Q: The target is the RRM domain of human probable RNA-binding protein 19: HTVKLRGAPFNVTEKNVMEFLAPLKPVAIRIVRNAHGNKTGYIFVDFSNEEEVKQALKCNREYMGGRYIEVFREKN

The starting nanobody, numbered sequentially like the target, is: QLQLVESGGGLVQAGGSLRLSCTASGSTGNMGWFRQGPGKEREFVAYISRGGDGTYYADSVKGRFTISRDNAKNTLYLQMNSLKSEDTAVYYCAAKSLREVAGAVWGKGTRVTVSS

Folding the sequences together gives this model.
């Protein structure tokens, strides 16, 4: 049960992601880095159930700080 | 359920100042101001963290607008200085609910008109 966030700031923290998705409580937050160790602006967020995924999708096109964030359902 | 009410909009001459307020019916997470000008898409203006220590501004308003909040009053502010005709828009308050729903809650907006 995973969503993908696109557009996150380079200085993104797990706290920023938790605040963006409030009041949801992710099981895991995976901030994507490239081969040079730099954050890419992509984040995968794992939830325990599908209802939380549906709620997370409601955050699509909202802002994390000054950055416009897109939220997608992640498929296997 | 969380409600947001904006106030402080009006007509002001270019170069002038206005202070917008947004009162929330309860405690909020992060909050922000957005605006929609005539014939334009809604755009980001400014954003502030719940603790008040994280502030962010659109490039078009940096140095002229200041976002602040008073959590004891559940109120968000936008001080707008050196106003330009390009700032003419309906200004919207947005906030994260801490308990109720994912996604932002939005106010109905307050109109700001900047005349030459």
């Amino acid at each position: 049960h995973t969503v993908k966030l696109r557009g996150a700031p380079f200085n993104v923290t797990e706290k920023n992601v938790m605040e963006f998705l409030a009041p949801l409580k992710p099981v895991a937050i995976r901030i994507v880095r490239n081969a040079h160790g730099n954050k890419t602006g992509y984040i995968f967020v794992d939830f325990s159930n599908e209802e939380e995924v549906k709620q997370a999708l409601k955050c699509n096109r909202e802002y994390m700080g000054g950055r416009y964030i897109e939220v997608f359902r992640e498929k296997n | 359920q969380l409600q947001l009410v904006e106030s402080g909009g009006g007509l002001v001459q270019a170069g002038g100042s206005l202070r917008l307020s947004c009162t929330a019916s309860g405690s909020t997470g992060n909050m922000g101001w957005f605006r929609q000008g005539p014939g334009k898409e809604r755009e980001f203006v400014a954003y502030i963290s719940r603790g008040g220590d994280g502030t962010y501004y659109a490039d078009s308003v940096k140095g002229r607008f200041t976002i602040s909040r008073d959590n004891a009053k559940n109120t968000l502010y936008l001080q707008m200085n050196s106003l330009k005709s390009e700032d003419t828009a309906v200004y919207y308050c947005a906030a994260k609910s801490l308990r109720e729903v994912a996604g932002a809650v939005w106010g109905k907006g307050t109109r700001v008109t900047v005349s030459s």

A: Every structure and binding effect discussed here is computed rather than measured.

Q: Does binding get worse or better with V101→P, in the binder's CDR3 loop?

A: Worse, the predictions say. V101 only grazes target A22 and P23, and with proline the binder has no reliable placement. Such light contacts don't explain the loss.

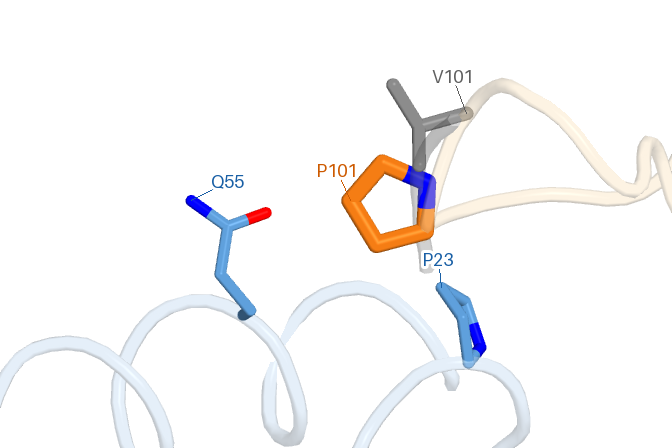
V101→P beside target P23 and Q55, with the old side chain gray, the new one orange and target residues blue. These views use one predicted model apiece and draw its polar contacts as dashes; the text follows the consensus of the predictions, so the two can differ.

Q: Should I prioritize N30→K, in CDR1?

A: No, predicted binding falls. N30 hydrogen-bonds to E19 on a target helix. Lysine could in principle pair with that glutamate, but no convincing complex emerges, perhaps because the site suits asparagine's size and shape.

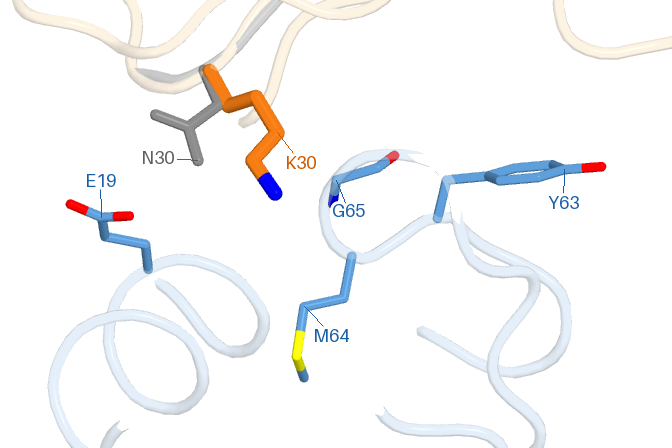
N30→K laid onto the earlier design's pose, with target E19, Y63, M64 and G65.

Q: Before I order G103→I, in CDR3, does it hurt binding?

A: Yes, binding is expected to suffer. G103 lies lightly against target A22, K58, C59 and E62. Isoleucine leaves the pose uncertain, possibly for lack of room for a branched side chain.

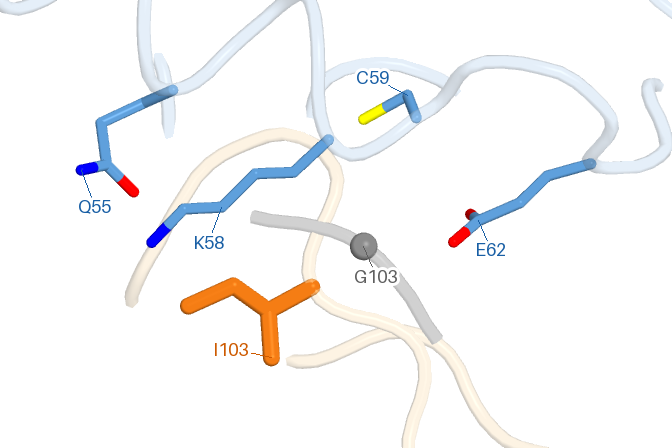
G103→I laid onto the earlier pose, with target Q55, K58, C59 and E62.

Q: Would L98→F, in the same loop, tighten or loosen the grip?

A: Loosen it, as modelled. L98 just brushes target P23, and the larger aromatic ring yields no dependable pose. The contacts offer no clear reason.

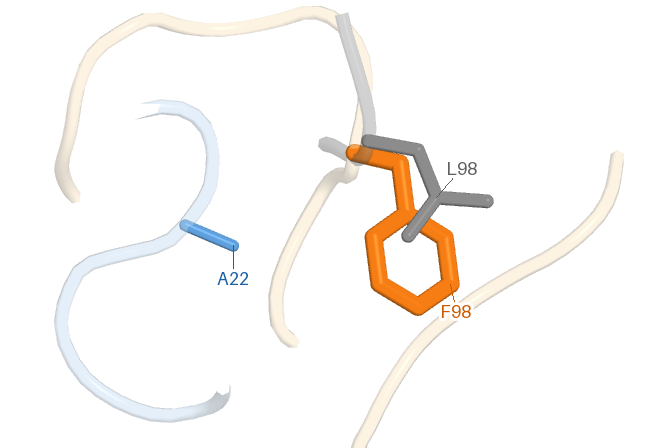
L98→F with target A22.

Q: How does S97→R, also in CDR3, rank against the incumbent?

A: Below it in predicted binding. The small serine sits at the edge of target A22 and P23; with a long, charged arginine, the candidate cannot be placed with confidence.

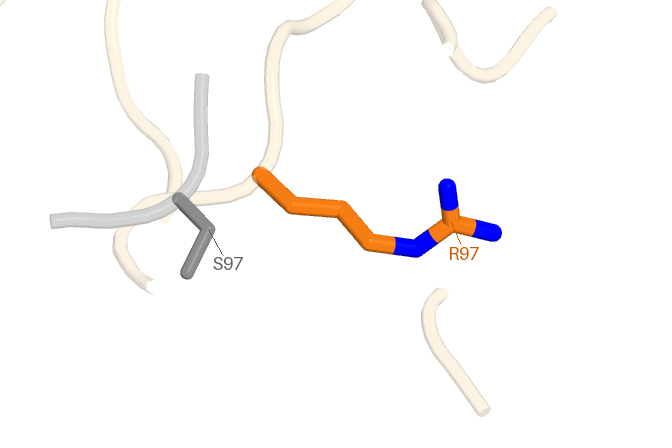
S97→R, with no target residue close enough to draw.

Q: How does S97→V alter the interaction?

A: The computed interaction is diminished. Serine's faint contact with target A22 and P23 again gives way to an unsettled pose. Valine is compact and neutral, so length and charge are unlikely to be the whole problem.

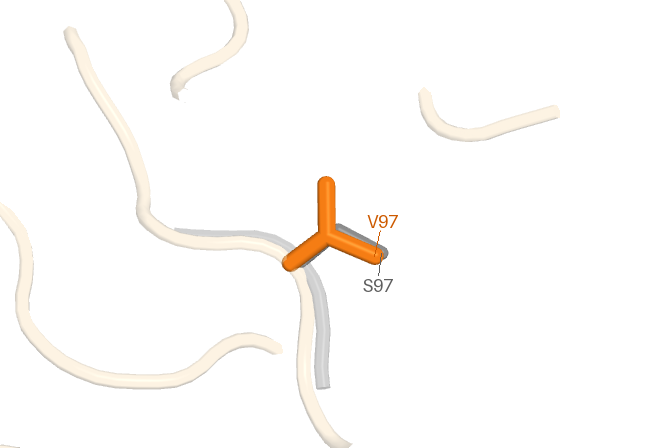
S97→V laid onto the earlier pose, with no target residue near enough to show.

Q: Is binding better or worse with K96→R, near the base of CDR3?

A: Worse, by prediction. K96 forms a salt bridge with target E62, hydrogen-bonds to the backbone of F20 and rests against A22. Arginine keeps the charge but gives no trustworthy pose, suggesting that its broad, flat tip cannot stand in for lysine's compact amine.

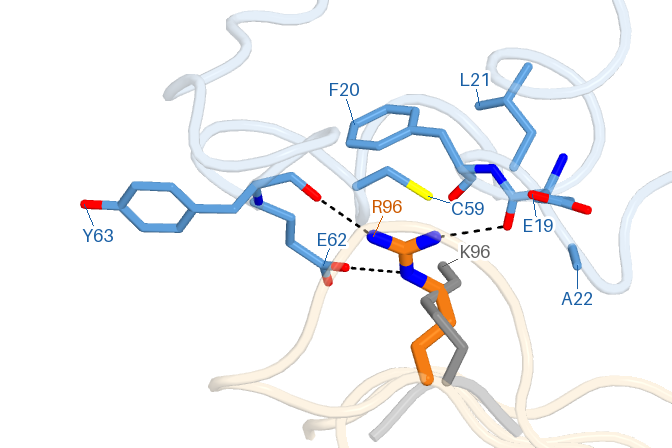
K96→R with target E19, F20, L21, A22, C59, E62 and Y63.

Q: Does G103→Y deserve priority?

A: No, modelled binding drops. Glycine skims target A22, K58, C59 and E62, whereas tyrosine leaves the complex ill-defined. As with isoleucine, crowding is a plausible cause.

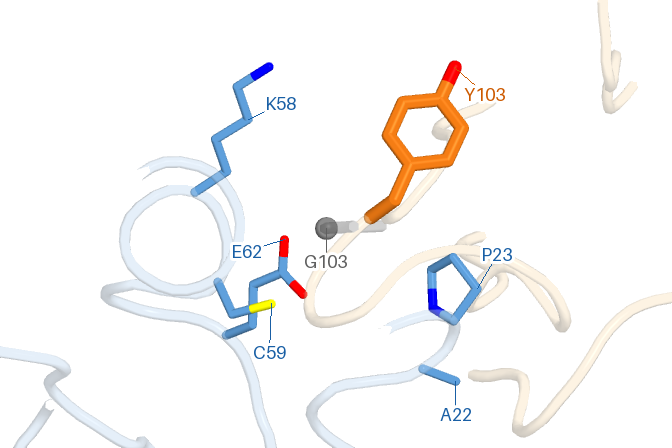
G103→Y laid onto the earlier pose, with target A22, P23, K58, C59 and E62.

Q: Would G103→R harm binding?

A: Yes, it is predicted to. Target E62 is among glycine's neighbours and might offer arginine a partner, yet no reliable pose results. Aliphatic, aromatic and charged replacements all lose here, which points to a need for glycine's small size or backbone freedom.

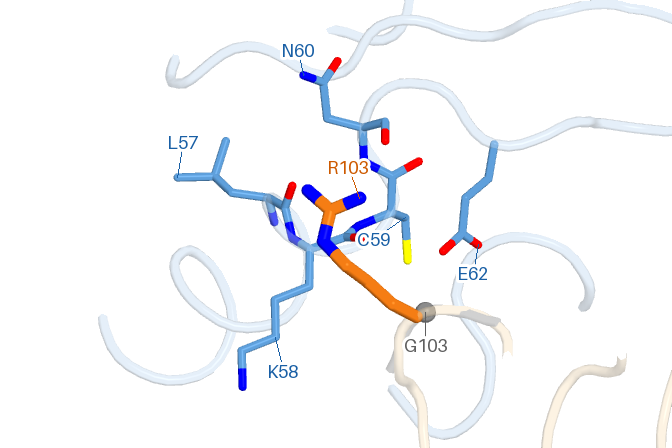
G103→R laid onto the earlier pose, with target L57, K58, C59, N60 and E62.

Q: Does S97→K tighten or loosen the hold?

A: It loosens the predicted hold, so the starting design remains the incumbent. Serine's slight touch on target A22 and P23 gives way to no definite arrangement. Since arginine and valine also lose, a small residue may help CDR3 keep its shape.

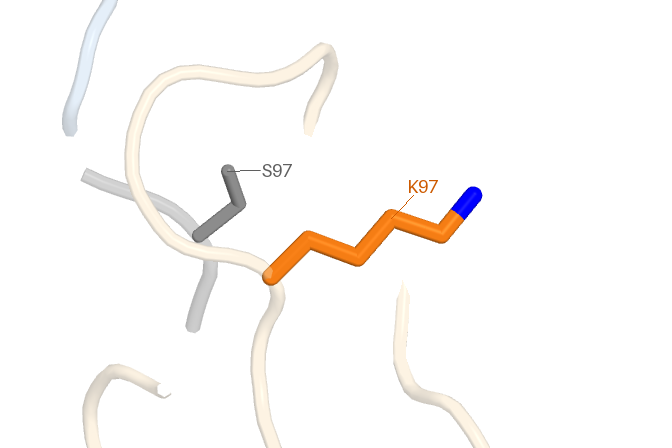
S97→K, with no target residue within drawing range.

Q: Where does Y47→N, in the framework just before CDR2, rank?

A: Far above the incumbent in computed binding, and it is carried forward. Y47 lies against G65 in a target loop. Asparagine keeps that contact and adds a hydrogen bond to the G65 backbone. Glycine offers little but backbone, so a short polar partner probably suits it better than a large ring.

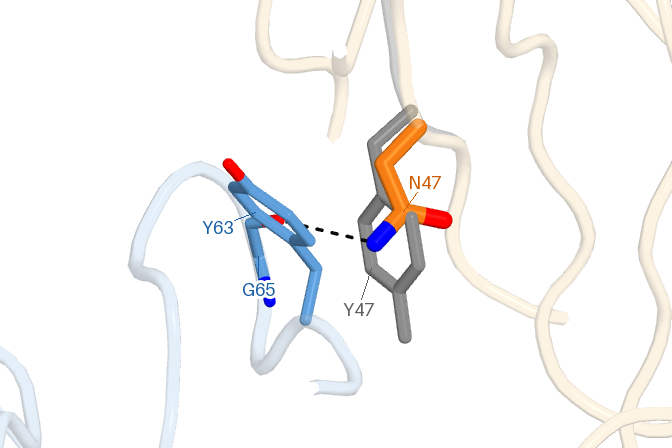
Y47→N with target Y63 and G65.

Q: With N47 in place, what does V101→P do to the interaction?

A: It enhances the modelled interaction and joins the incumbent. Valine grazes target A22, P23 and Q55; proline grazes P23, Q55 and K58, while binder A102 gains a backbone hydrogen bond to target Q55. Proline may steady the loop for that bond. The same replacement loses in the starting design, so its value appears to depend on N47.

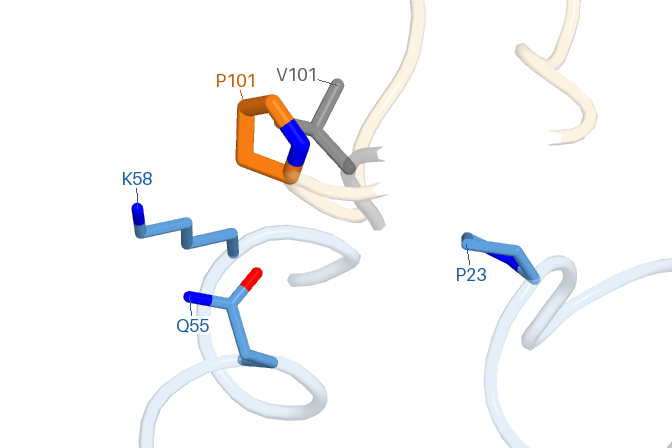
V101→P with target P23, Q55 and K58.

Q: How does binding fare with R99→G, in CDR3?

A: Far worse, according to the predictions. Either residue hardly meets target P23, but contacts shift elsewhere. Binder N30 loses its hydrogen bond and packing with target E19, and binder A102 comes off target L24, although binder A104 gains packing against target E62. Arginine may support the interface indirectly, through the loop's shape.

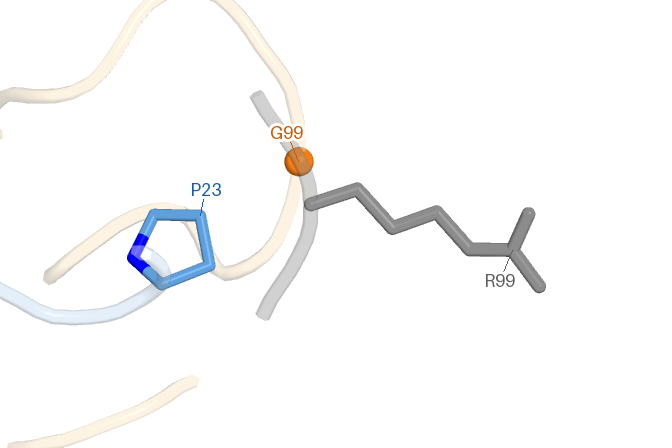
R99→G with target P23.

Q: Should N30→P be high on my list?

A: No, expected binding falls sharply. In the incumbent, N30 both hydrogen-bonds to and leans on target E19; with proline, no credible pose appears. Proline cannot donate that bond and restricts the CDR1 backbone, and either could matter.

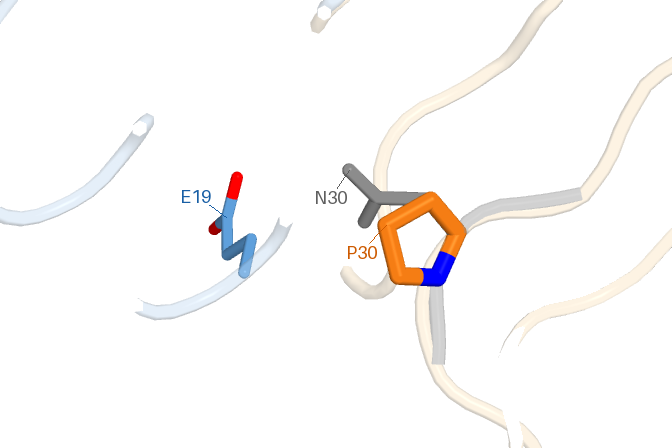
N30→P laid onto the earlier pose, with target E19.

Q: Before E100→G, in CDR3, goes on the order sheet, does it hurt?

A: No, it helps predicted binding and is kept. E100 presses against target P23, whereas glycine scarcely reaches it, and binder N30 loses its hydrogen bond to target E19. These losses don't explain the gain; glycine may let the loop turn more comfortably.

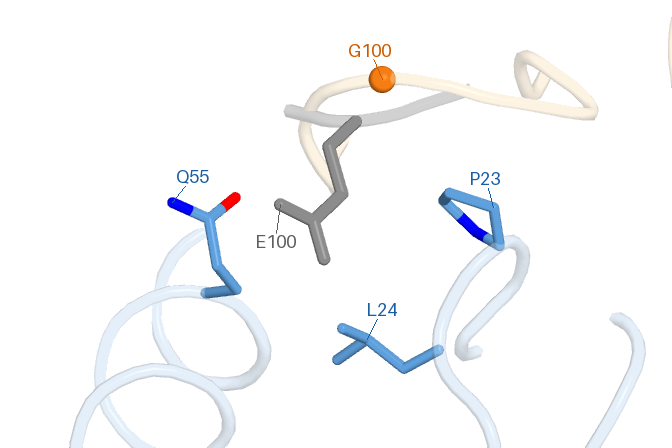
E100→G with target P23, L24 and Q55.

Q: Would G100→D tighten or loosen the grip?

A: Loosen it greatly, as computed. Glycine's glancing contact with target P23 gives way to an uncertain pose. The earlier glutamate allows a defined complex, so negative charge alone is an unlikely cause. Aspartate holds its carboxylate closer to the backbone, which may disturb the turn.

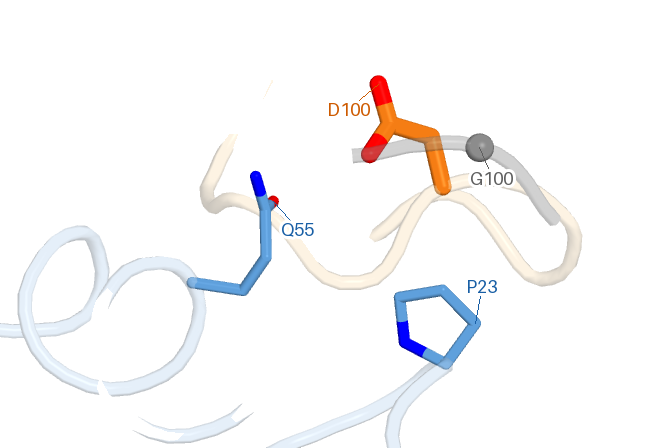
G100→D laid onto the earlier pose, with target P23 and Q55.

Q: Which candidate is best overall?

A: The one carrying Y47→N/E100→G/V101→P. It ranks far above the start in predicted binding, and its interface is modelled with confidence. Its sequence is: QLQLVESGGGLVQAGGSLRLSCTASGSTGNMGWFRQGPGKEREFVANISRGGDGTYYADSVKGRFTISRDNAKNTLYLQMNSLKSEDTAVYYCAAKSLRGPAGAVWGKGTRVTVSS

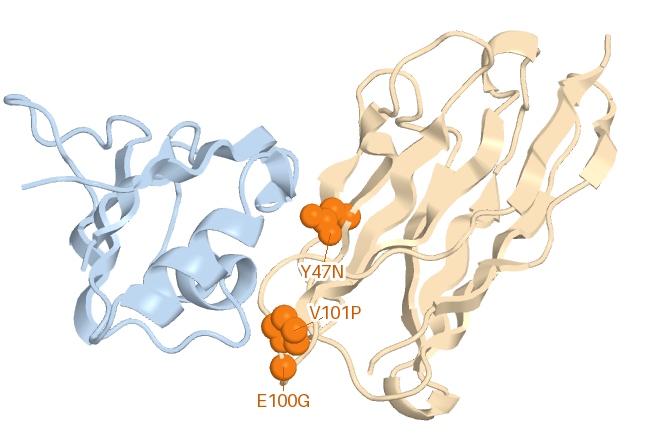
The whole final complex, with the target pale blue, the binder pale orange and side chains that differ from the start as orange spheres.

Q: What does this target want from a binder?

A: Around target Y63, G65 and G66, the predictions favor aromatic packing plus a short polar contact. Binder F34 and F44 meet target Y63, binder F44 and Y56 cover the glycine loop, and binder N47 hydrogen-bonds to the target's G65 backbone.

In CDR3, they favor lysine at 96, linking target E62 and the F20 backbone. Binder A102 nestles against target L24 and Q55 and makes a backbone hydrogen bond to Q55, while binder A104 makes one to target E62. Glycine is preferred at binder positions 100 and 103, serine at 97, and proline at 101 once N47 is present.

On the binder, the predictions argue against larger residues at 97 or 103, arginine at 96, phenylalanine at 98, glycine at 99 and aspartate at 100. They also prefer N30 to lysine or proline, although the best candidate does without its hydrogen bond to target E19.